Interviewer: A phenylalanine on one of the target's strands lies among several binder loops at once. The target is LSm6, a U6 snRNA-associated Sm-like protein from Allomyces macrogynus, and the binder is a nanobody, numbered sequentially rather than by an antibody scheme.

The target sequence is MSSTSAISAPAAPATAPRKSPAEFVTTTIGSHVVVKLHSGIEYHGRLTCLDGYMNIVLEDTHEVADGRVTNKYGDAFVRGNNVLYIAKSSP

The starting nanobody is QVQLVESGGGSVQAGGSLRLSCVASGDISSIYPMGWFRQAPGKEREGVAALITRDGRTYYADSVKGRFTVSLDNAKNTVYLQMNSLKPEDTALYYCAASSKGPLGILGPPGYSYWGQGTQVTVSA

Here is the predicted structure of the unmutated complex.
């Protein structure tokens, strides 16, 4: 059940009142997120930067592949062209 | 297709300053993280400072925060590392590095594709 708001391009349907993509970004900076890549790899960390090309910087980041933590990073950079979606998560 | 050439290393007494330069050439339009790494004898290469070339955000290792500043001159395709209040533990071979790929740890060596030859910094007590 994915009840958390997420950003993906193109946008999901917004029949209920929902934040715009820009409002999602501004309210999500500082939160823990999952960044899912088209490859299936995930990055979990605190969102510190998100630009209009979906380039992402995370803090205290770990990588998950095939359900397993495969790397840990401090500050991590993720290129936007690889990003499937970003969703808020719990630490 | 990216070449990086460092310069500006040298010997200085503790408390002194040095400015390193890294000139990038080739196809640099897609380079986003660029940064400085260092390796002291017997130690692993570690990230020192980096910037995201698209927006100018900077990142620093805790050991250098407040003393080192990384910056970019787009007109010269040159990344600088201003090193102030140098300490003997800053002694190392300093490398410039760049990545055109992701994802990567911004201060983590494994994600960087292009490396310079290194410039030596020696800080005496």
């Amino acid at each position: 059940m994915s009840s958390t708001s997420a950003i993906s391009a193109p946008a999901a349907p917004a029949t209920a009142p929902r934040k715009s993509p820009a409002e999602f970004v501004t309210t999500t900076i500082g939160s823990h997120v999952v960044v899912k890549l088209h490859s299936g790899i995930e990055y979990h960390g605190r969102l510190t930067c998100l630009d209009g090309y979906m380039n992402i910087v995370l803090e205290d980041t770990h990588e998950v592949a095939d359900g397993r933590v495969t790397n840990k990073y401090g500050d991590a950079f993720v290129r936007g062209n690889n990003v499937l979606y970003i969703a808020k998560s719990s630490p | 297709q990216v070449q990086l050439v460092e310069s500006g290393g040298g010997s200085v007494q503790a408390g002194g300053s040095l400015r390193l330069s890294c000139v990038a050439s080739g196809d640099i339009s897609s380079i986003y993280p660029m940064g400085w790494f260092r390796q002291a004898p017997g130690k692993e290469r570690e990230g020192v400072a980096a910037l995201i070339t698209r927006d100018g955000r900077t990142y620093y290792a805790d050991s250098v925060k407040g003393r080192f500043t990384v910056s970019l001159d787009n007109a010269k395709n040159t990344v600088y590392l201003q090193m102030n209040s140098l300490k003997p533990e800053d002694t190392a071979l300093y490398y410039c590095a760049a990545s055109s790929k992701g994802p990567l740890g911004i201060l983590g060596p494994p994600g960087y594709s292009y490396w310079g030859q290194g410039t030596q910094v020696t800080v005496s007590a």

How do they meet?

Designer: That residue is the target's Phe77, touched by the binder's Tyr32 and Pro33 in CDR1, Ile52 in CDR2, and Leu104 and Ile106 in CDR3. All structures and binding changes here are computed, with nothing measured in a lab. Each step mutates the parent sequence, the best binder so far.

Interviewer: The first mutation is P103V in CDR3, where proline rests against the target's Leu37, Tyr43 and Val78. Should it go into affinity maturation?

Designer: Yes, it is predicted to boost binding, and it joins the parent sequence. Valine keeps Tyr43 and Val78 and trades Leu37 for Tyr73. The backbones of the binder's Gly102 and Tyr32 gain hydrogen bonds to the target's Arg79, while Ser30 loses one. Removing the proline ring may let the loop settle better along the strand.

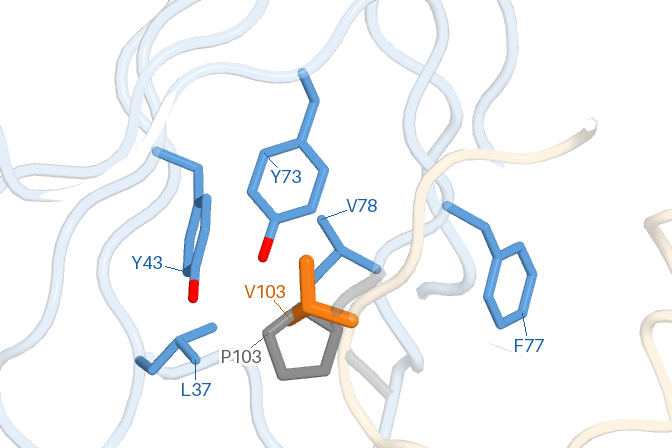
P103V, with the old side chain gray, the new one orange, and target residues including Tyr43, Tyr73 and Val78 blue. Here and below, any dashes link polar atoms that lie close in one sampled model; some don't hold up in repeat predictions, and the text doesn't count them.

Interviewer: Next come L104K and G105R. Leu104 packs against the target's Phe77 and pairs with its backbone, while Gly105 grazes Tyr73, Asp75 and Ala76. Does this variant bind more tightly?

Designer: No, predicted binding is far weaker, and no reliable pose emerges. A charged lysine may be a poor partner for Phe77, but the two mutations can't be separated.

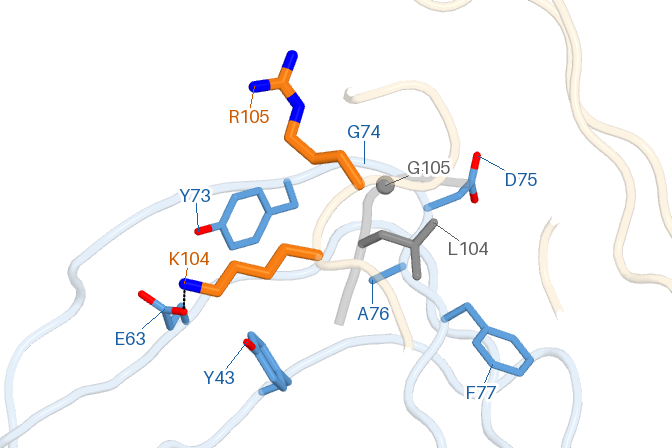
L104K and G105R, with the target's Tyr73, Asp75, Ala76 and Phe77.

Interviewer: In CDR2, Arg54 has no stable target contact in the parent sequence. Is R54G predicted to bind more strongly?

Designer: No, more weakly. Glycine makes no stable contact either, so local contacts don't explain it. Elsewhere, the binder's Tyr32 loses its bond to Arg79 and Val103 leaves Tyr73, perhaps because a looser loop shifts the fit.

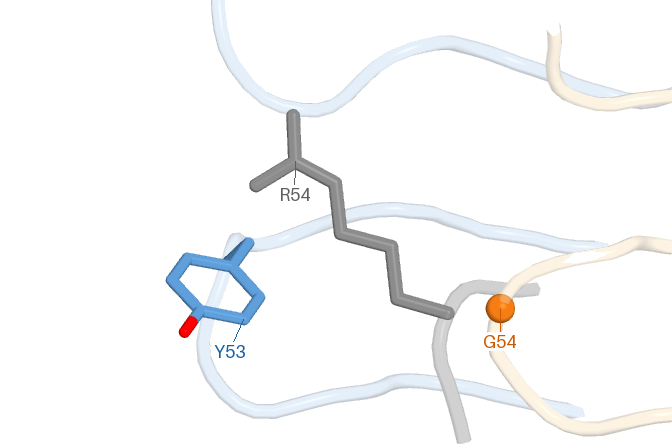
R54G, with the target's Tyr53.

Interviewer: What about R54Y with Y32T, given that Tyr32's backbone bonds to the target's Arg79? Do they make the binder stickier?

Designer: No, it is modelled as far less sticky, and its placement becomes uncertain. Losing the aromatic ring in CDR1 may matter, though either mutation could be responsible.

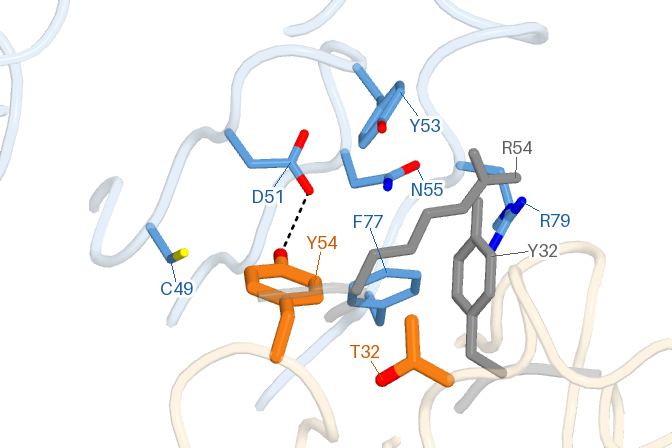
Y32T and R54Y, with target residues including Tyr53, Phe77 and Arg79.

Interviewer: L104I swaps the leucine against the target's Phe77 for its isomer. Is that an improvement or a regression?

Designer: Neither; it is predicted to perform on par, so the parent sequence stays. Isoleucine keeps both the packing and the backbone bond, as suits a similar hydrophobic side chain.

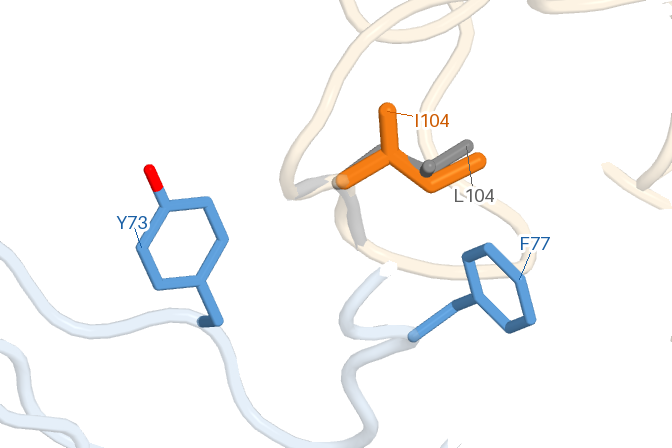
L104I, with the target's Tyr73 and Phe77.

Interviewer: In CDR3, Ser99's backbone bonds to the target's Arg79, which Ser100 only brushes. Should S99T with S100N go forward?

Designer: No, the pair is expected to undermine binding. Both new residues bond to Arg79 through their backbones, but the binder's Ile52 leaves Val57 and Val103 leaves Tyr73. The extra hydrogen bonding may not repay that lost packing.

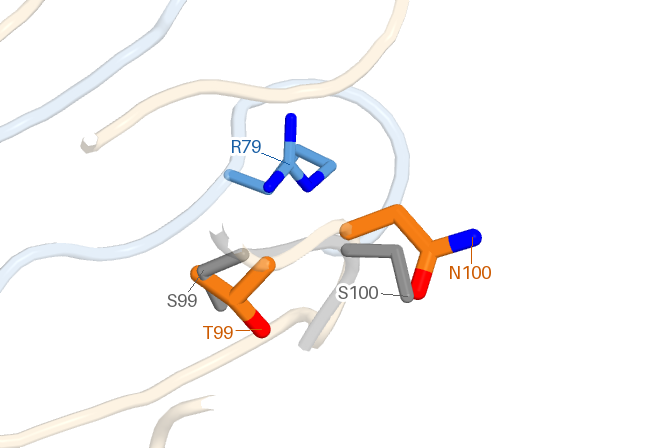
S99T and S100N, with the target's Arg79.

Interviewer: Pro33 in CDR1 lies against the target's Phe77. Does P33I bind more tightly?

Designer: No, computed binding is much weaker, without a trustworthy pose. Isoleucine is also hydrophobic, so proline's compact shape or its hold on the backbone may be what counts.

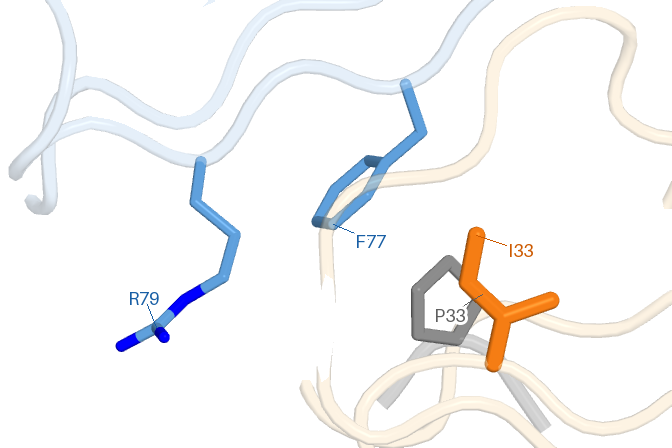
P33I, with the target's Phe77 and Arg79.

Interviewer: Now take T53V and L104F. Thr53 in CDR2 skims the target's Asp51, and Leu104 holds Phe77. Is stronger binding predicted?

Designer: No, it appears weaker. Val53 has no lasting contact, while Phe104 keeps leucine's interactions. The binder's Arg54 gains a salt bridge to Asp51, but Tyr32 and Ser99 lose their bonds to Arg79. The larger ring might displace the loops, though neither mutation is isolated.

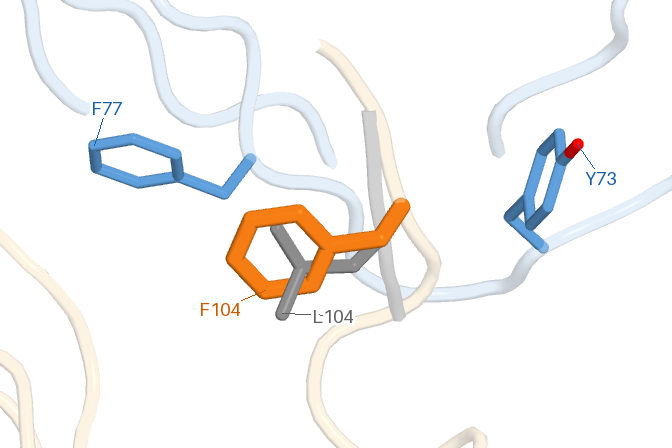
L104F, with the target's Tyr73 and Phe77.

Interviewer: Gly105 makes only glancing contact with the target's Tyr73, Asp75 and Ala76. Does G105K make the binder stickier?

Designer: Yes, it is predicted to be stickier, and it enters the parent sequence. Lysine packs against Tyr73. Its long chain can plausibly lie along the ring, offering surface that glycine lacks.

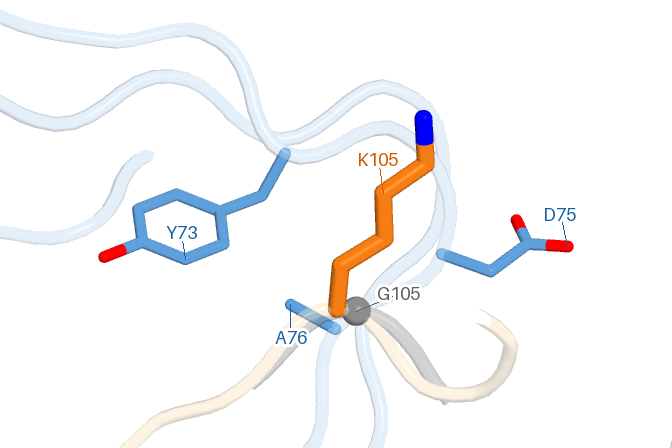
G105K, with the target's Tyr73, Asp75 and Ala76.

Interviewer: P33Y puts an aromatic residue where proline meets the target's Phe77. Is it an improvement or a regression?

Designer: A large predicted regression, with no dependable pose. Two rings can stack favorably, but there may be no room here, and proline's rigidity is gone.

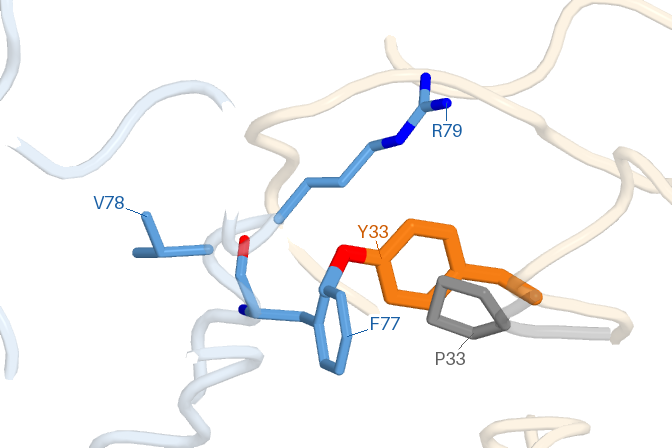
P33Y, with the target's Phe77, Val78 and Arg79.

Interviewer: S99T and L104I now come together, replacing the serine bonded to the target's Arg79 and the leucine on Phe77. Should they go into affinity maturation?

Designer: Yes, they are predicted to boost binding, and both join the parent sequence. Ile104 keeps its Phe77 contacts. Thr99 only brushes Arg79, and the binder's Ser100 takes up a backbone bond to it. Two beta-branched residues may steady the loop. L104I alone looked neutral in an earlier parent sequence, but S99T is never tested alone, so the credit stays with the pair.

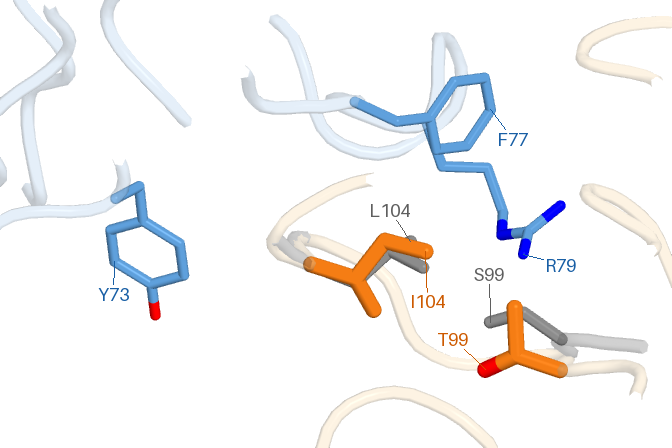
S99T and L104I, with the target's Tyr73, Phe77 and Arg79.

Interviewer: P33G removes the ring that touches the target's Phe77. Is binding tighter?

Designer: No, it is modelled as far weaker. Glycine has no stable contact, the binder's Tyr32 and Lys101 lose backbone bonds to Arg79, and Ile106 leaves Val57. Proline probably provides both packing and a fixed loop shape.

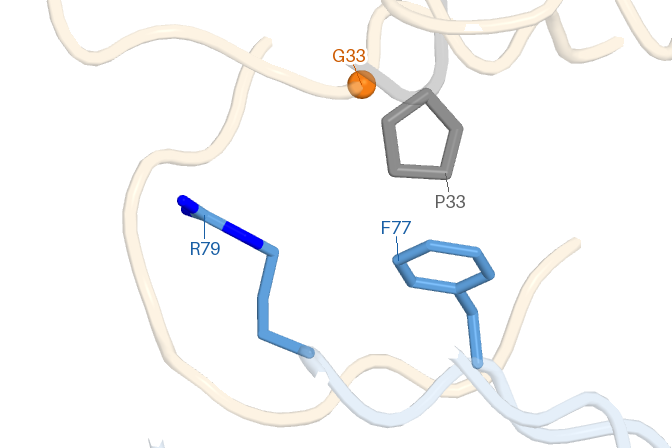
P33G, with the target's Phe77 and Arg79.

Interviewer: Lys105 lies against the target's Tyr73. Is K105L predicted to bind more strongly?

Designer: No, far more weakly. Leucine sits against the target's Gly74 and Asp75 instead, and the binder's Val103 also loses Tyr73. Hydrophobicity alone seems insufficient, and lysine's reach or charge may suit this spot.

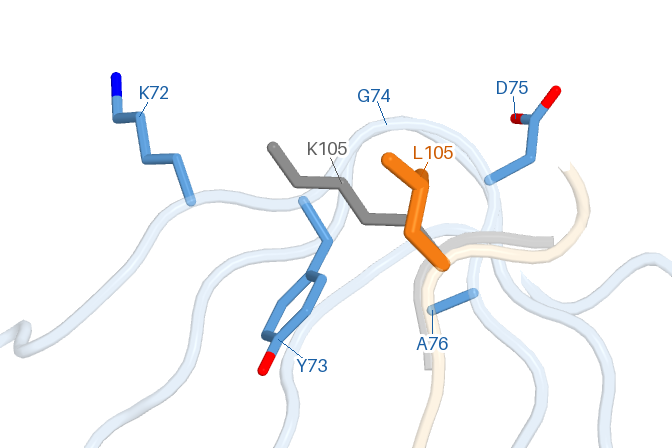
K105L, with target residues including Tyr73, Gly74 and Asp75.

Interviewer: P33M and S100L replace the proline on the target's Phe77 and a serine whose backbone bonds to Arg79. Is the binder stickier?

Designer: No, it is expected to be much less sticky. Met33 still reaches Phe77, but the binder's Ile104 no longer packs there. Leu100 just grazes Arg79, and Tyr32 and Lys101 lose their bonds to it. This fits a need for proline at 33, although S100L may contribute.

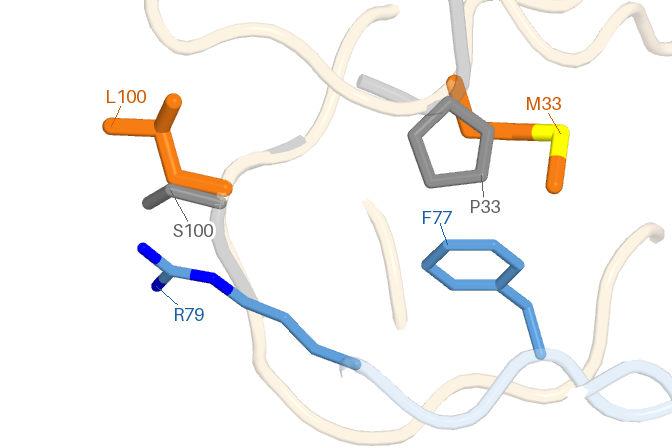
P33M and S100L, with the target's Phe77 and Arg79.

Interviewer: Tyr59 in CDR2 packs against and hydrogen-bonds to the target's Asp75, and Gly102 pairs with Arg79's backbone. Is Y59D with G102F an improvement or a regression?

Designer: A large regression in predicted binding. Phe102 keeps the backbone bond and adds packing on the target's Arg79 and Asn82, but Asp59 puts a negative charge beside Asp75. The binder's Tyr32 also leaves Phe77, and Ile106 leaves Val57. Repulsion is a likely cause, without being isolated.

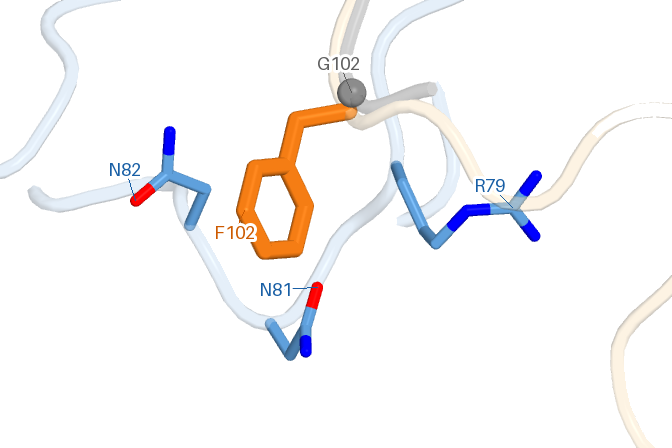
G102F, with the target's Arg79, Asn81 and Asn82.

Interviewer: In CDR2, Thr53 lightly touches the target's Asp51, and Arg57 rests on Cys49. Should T53Y with R57T go forward?

Designer: It's optional, as predicted binding is about unchanged, and the parent sequence stays. Tyr53 packs against the target's Cys49, Asp51, Asn55 and Phe77 and bonds to Asn55's backbone, while Thr57 nearly loses Cys49. Gains and losses may cancel.

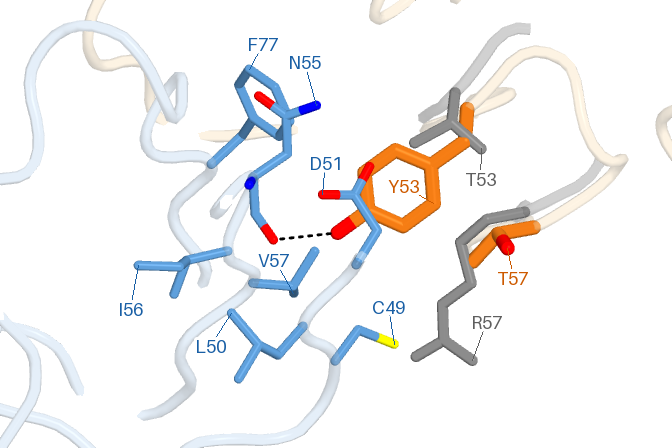
T53Y and R57T, with target residues including Cys49, Asp51, Asn55 and Phe77.

Interviewer: Ile106 in CDR3 contacts the target's Val57, Asp75, Ala76 and Phe77, and pairs with Asp75's backbone. Does I106P bind more tightly?

Designer: No, computed binding is far weaker. Proline keeps only the packing on Asp75 and Ala76. It has no backbone NH to donate and less reach, which probably explains the lost bond and hydrophobic contacts.

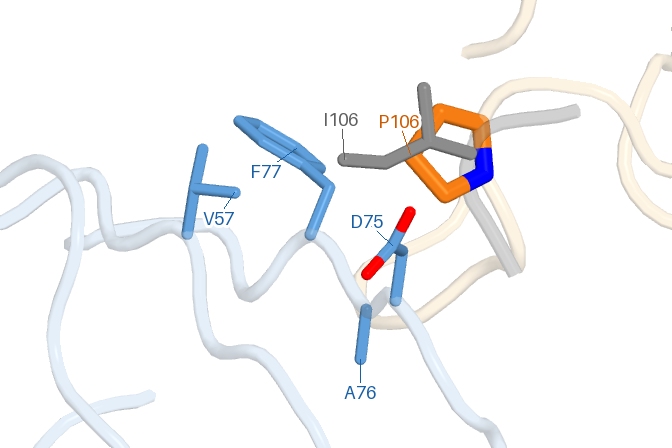
I106P, with the target's Val57, Asp75, Ala76 and Phe77.

Interviewer: Tyr32 now packs against the target's Phe77 as well as bonding to Arg79. Is Y32L predicted to bind more strongly?

Designer: No, more weakly. Leucine loses both interactions and merely brushes Arg79, although the binder's Thr99 gains a backbone bond there. A broad aromatic ring seems to fit better.

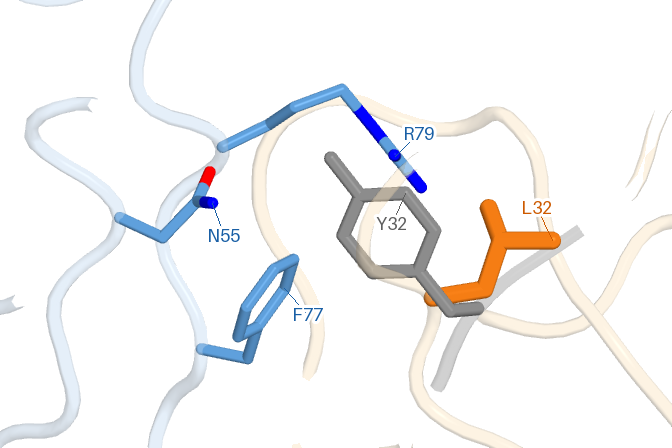
Y32L, with the target's Asn55, Phe77 and Arg79.

Interviewer: Which design comes out best overall?

Designer: The one carrying S99T, P103V, L104I and G105K, all in CDR3. It is predicted to bind far better than the starting nanobody, with a confidently modelled interface.

Its sequence is QVQLVESGGGSVQAGGSLRLSCVASGDISSIYPMGWFRQAPGKEREGVAALITRDGRTYYADSVKGRFTVSLDNAKNTVYLQMNSLKPEDTALYYCAATSKGVIKILGPPGYSYWGQGTQVTVSA

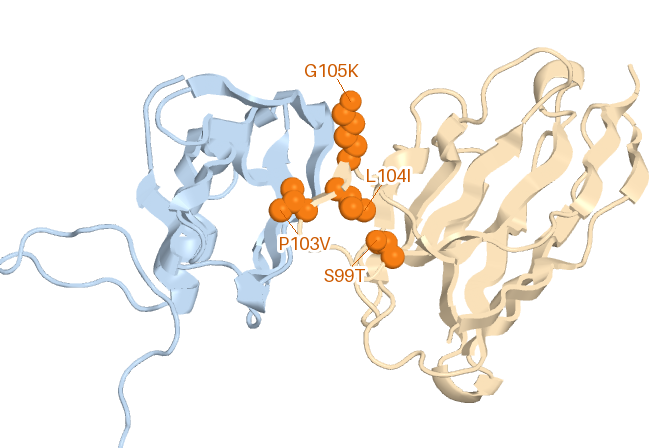
The final complex, with the target pale blue, the binder pale orange, and side chains that differ from the start as orange spheres.

Interviewer: What does this target want from a binder?

Designer: The predictions favor a CDR3 that pairs with the target's backbone at Asp75, Phe77 and Arg79, through binder positions 106, 104 and 102. They favor hydrophobic packing around Phe77, from proline at 33, tyrosine at 32, and isoleucine at 52, 104 and 106. Valine at 103 suits the target's Tyr43, Tyr73 and Val78, lysine at 105 suits Tyr73, and tyrosine at 59 suits Asp75. Threonine at 99 is favored in combination with Ile104.

They disfavor every tested replacement of the binder's Pro33, along with glycine at 54, leucine at 32 or 105, and proline at 106. Less certainly, because the evidence comes from paired mutations, they argue against a charged or aromatic residue at 104 and an acidic one facing the target's Asp75.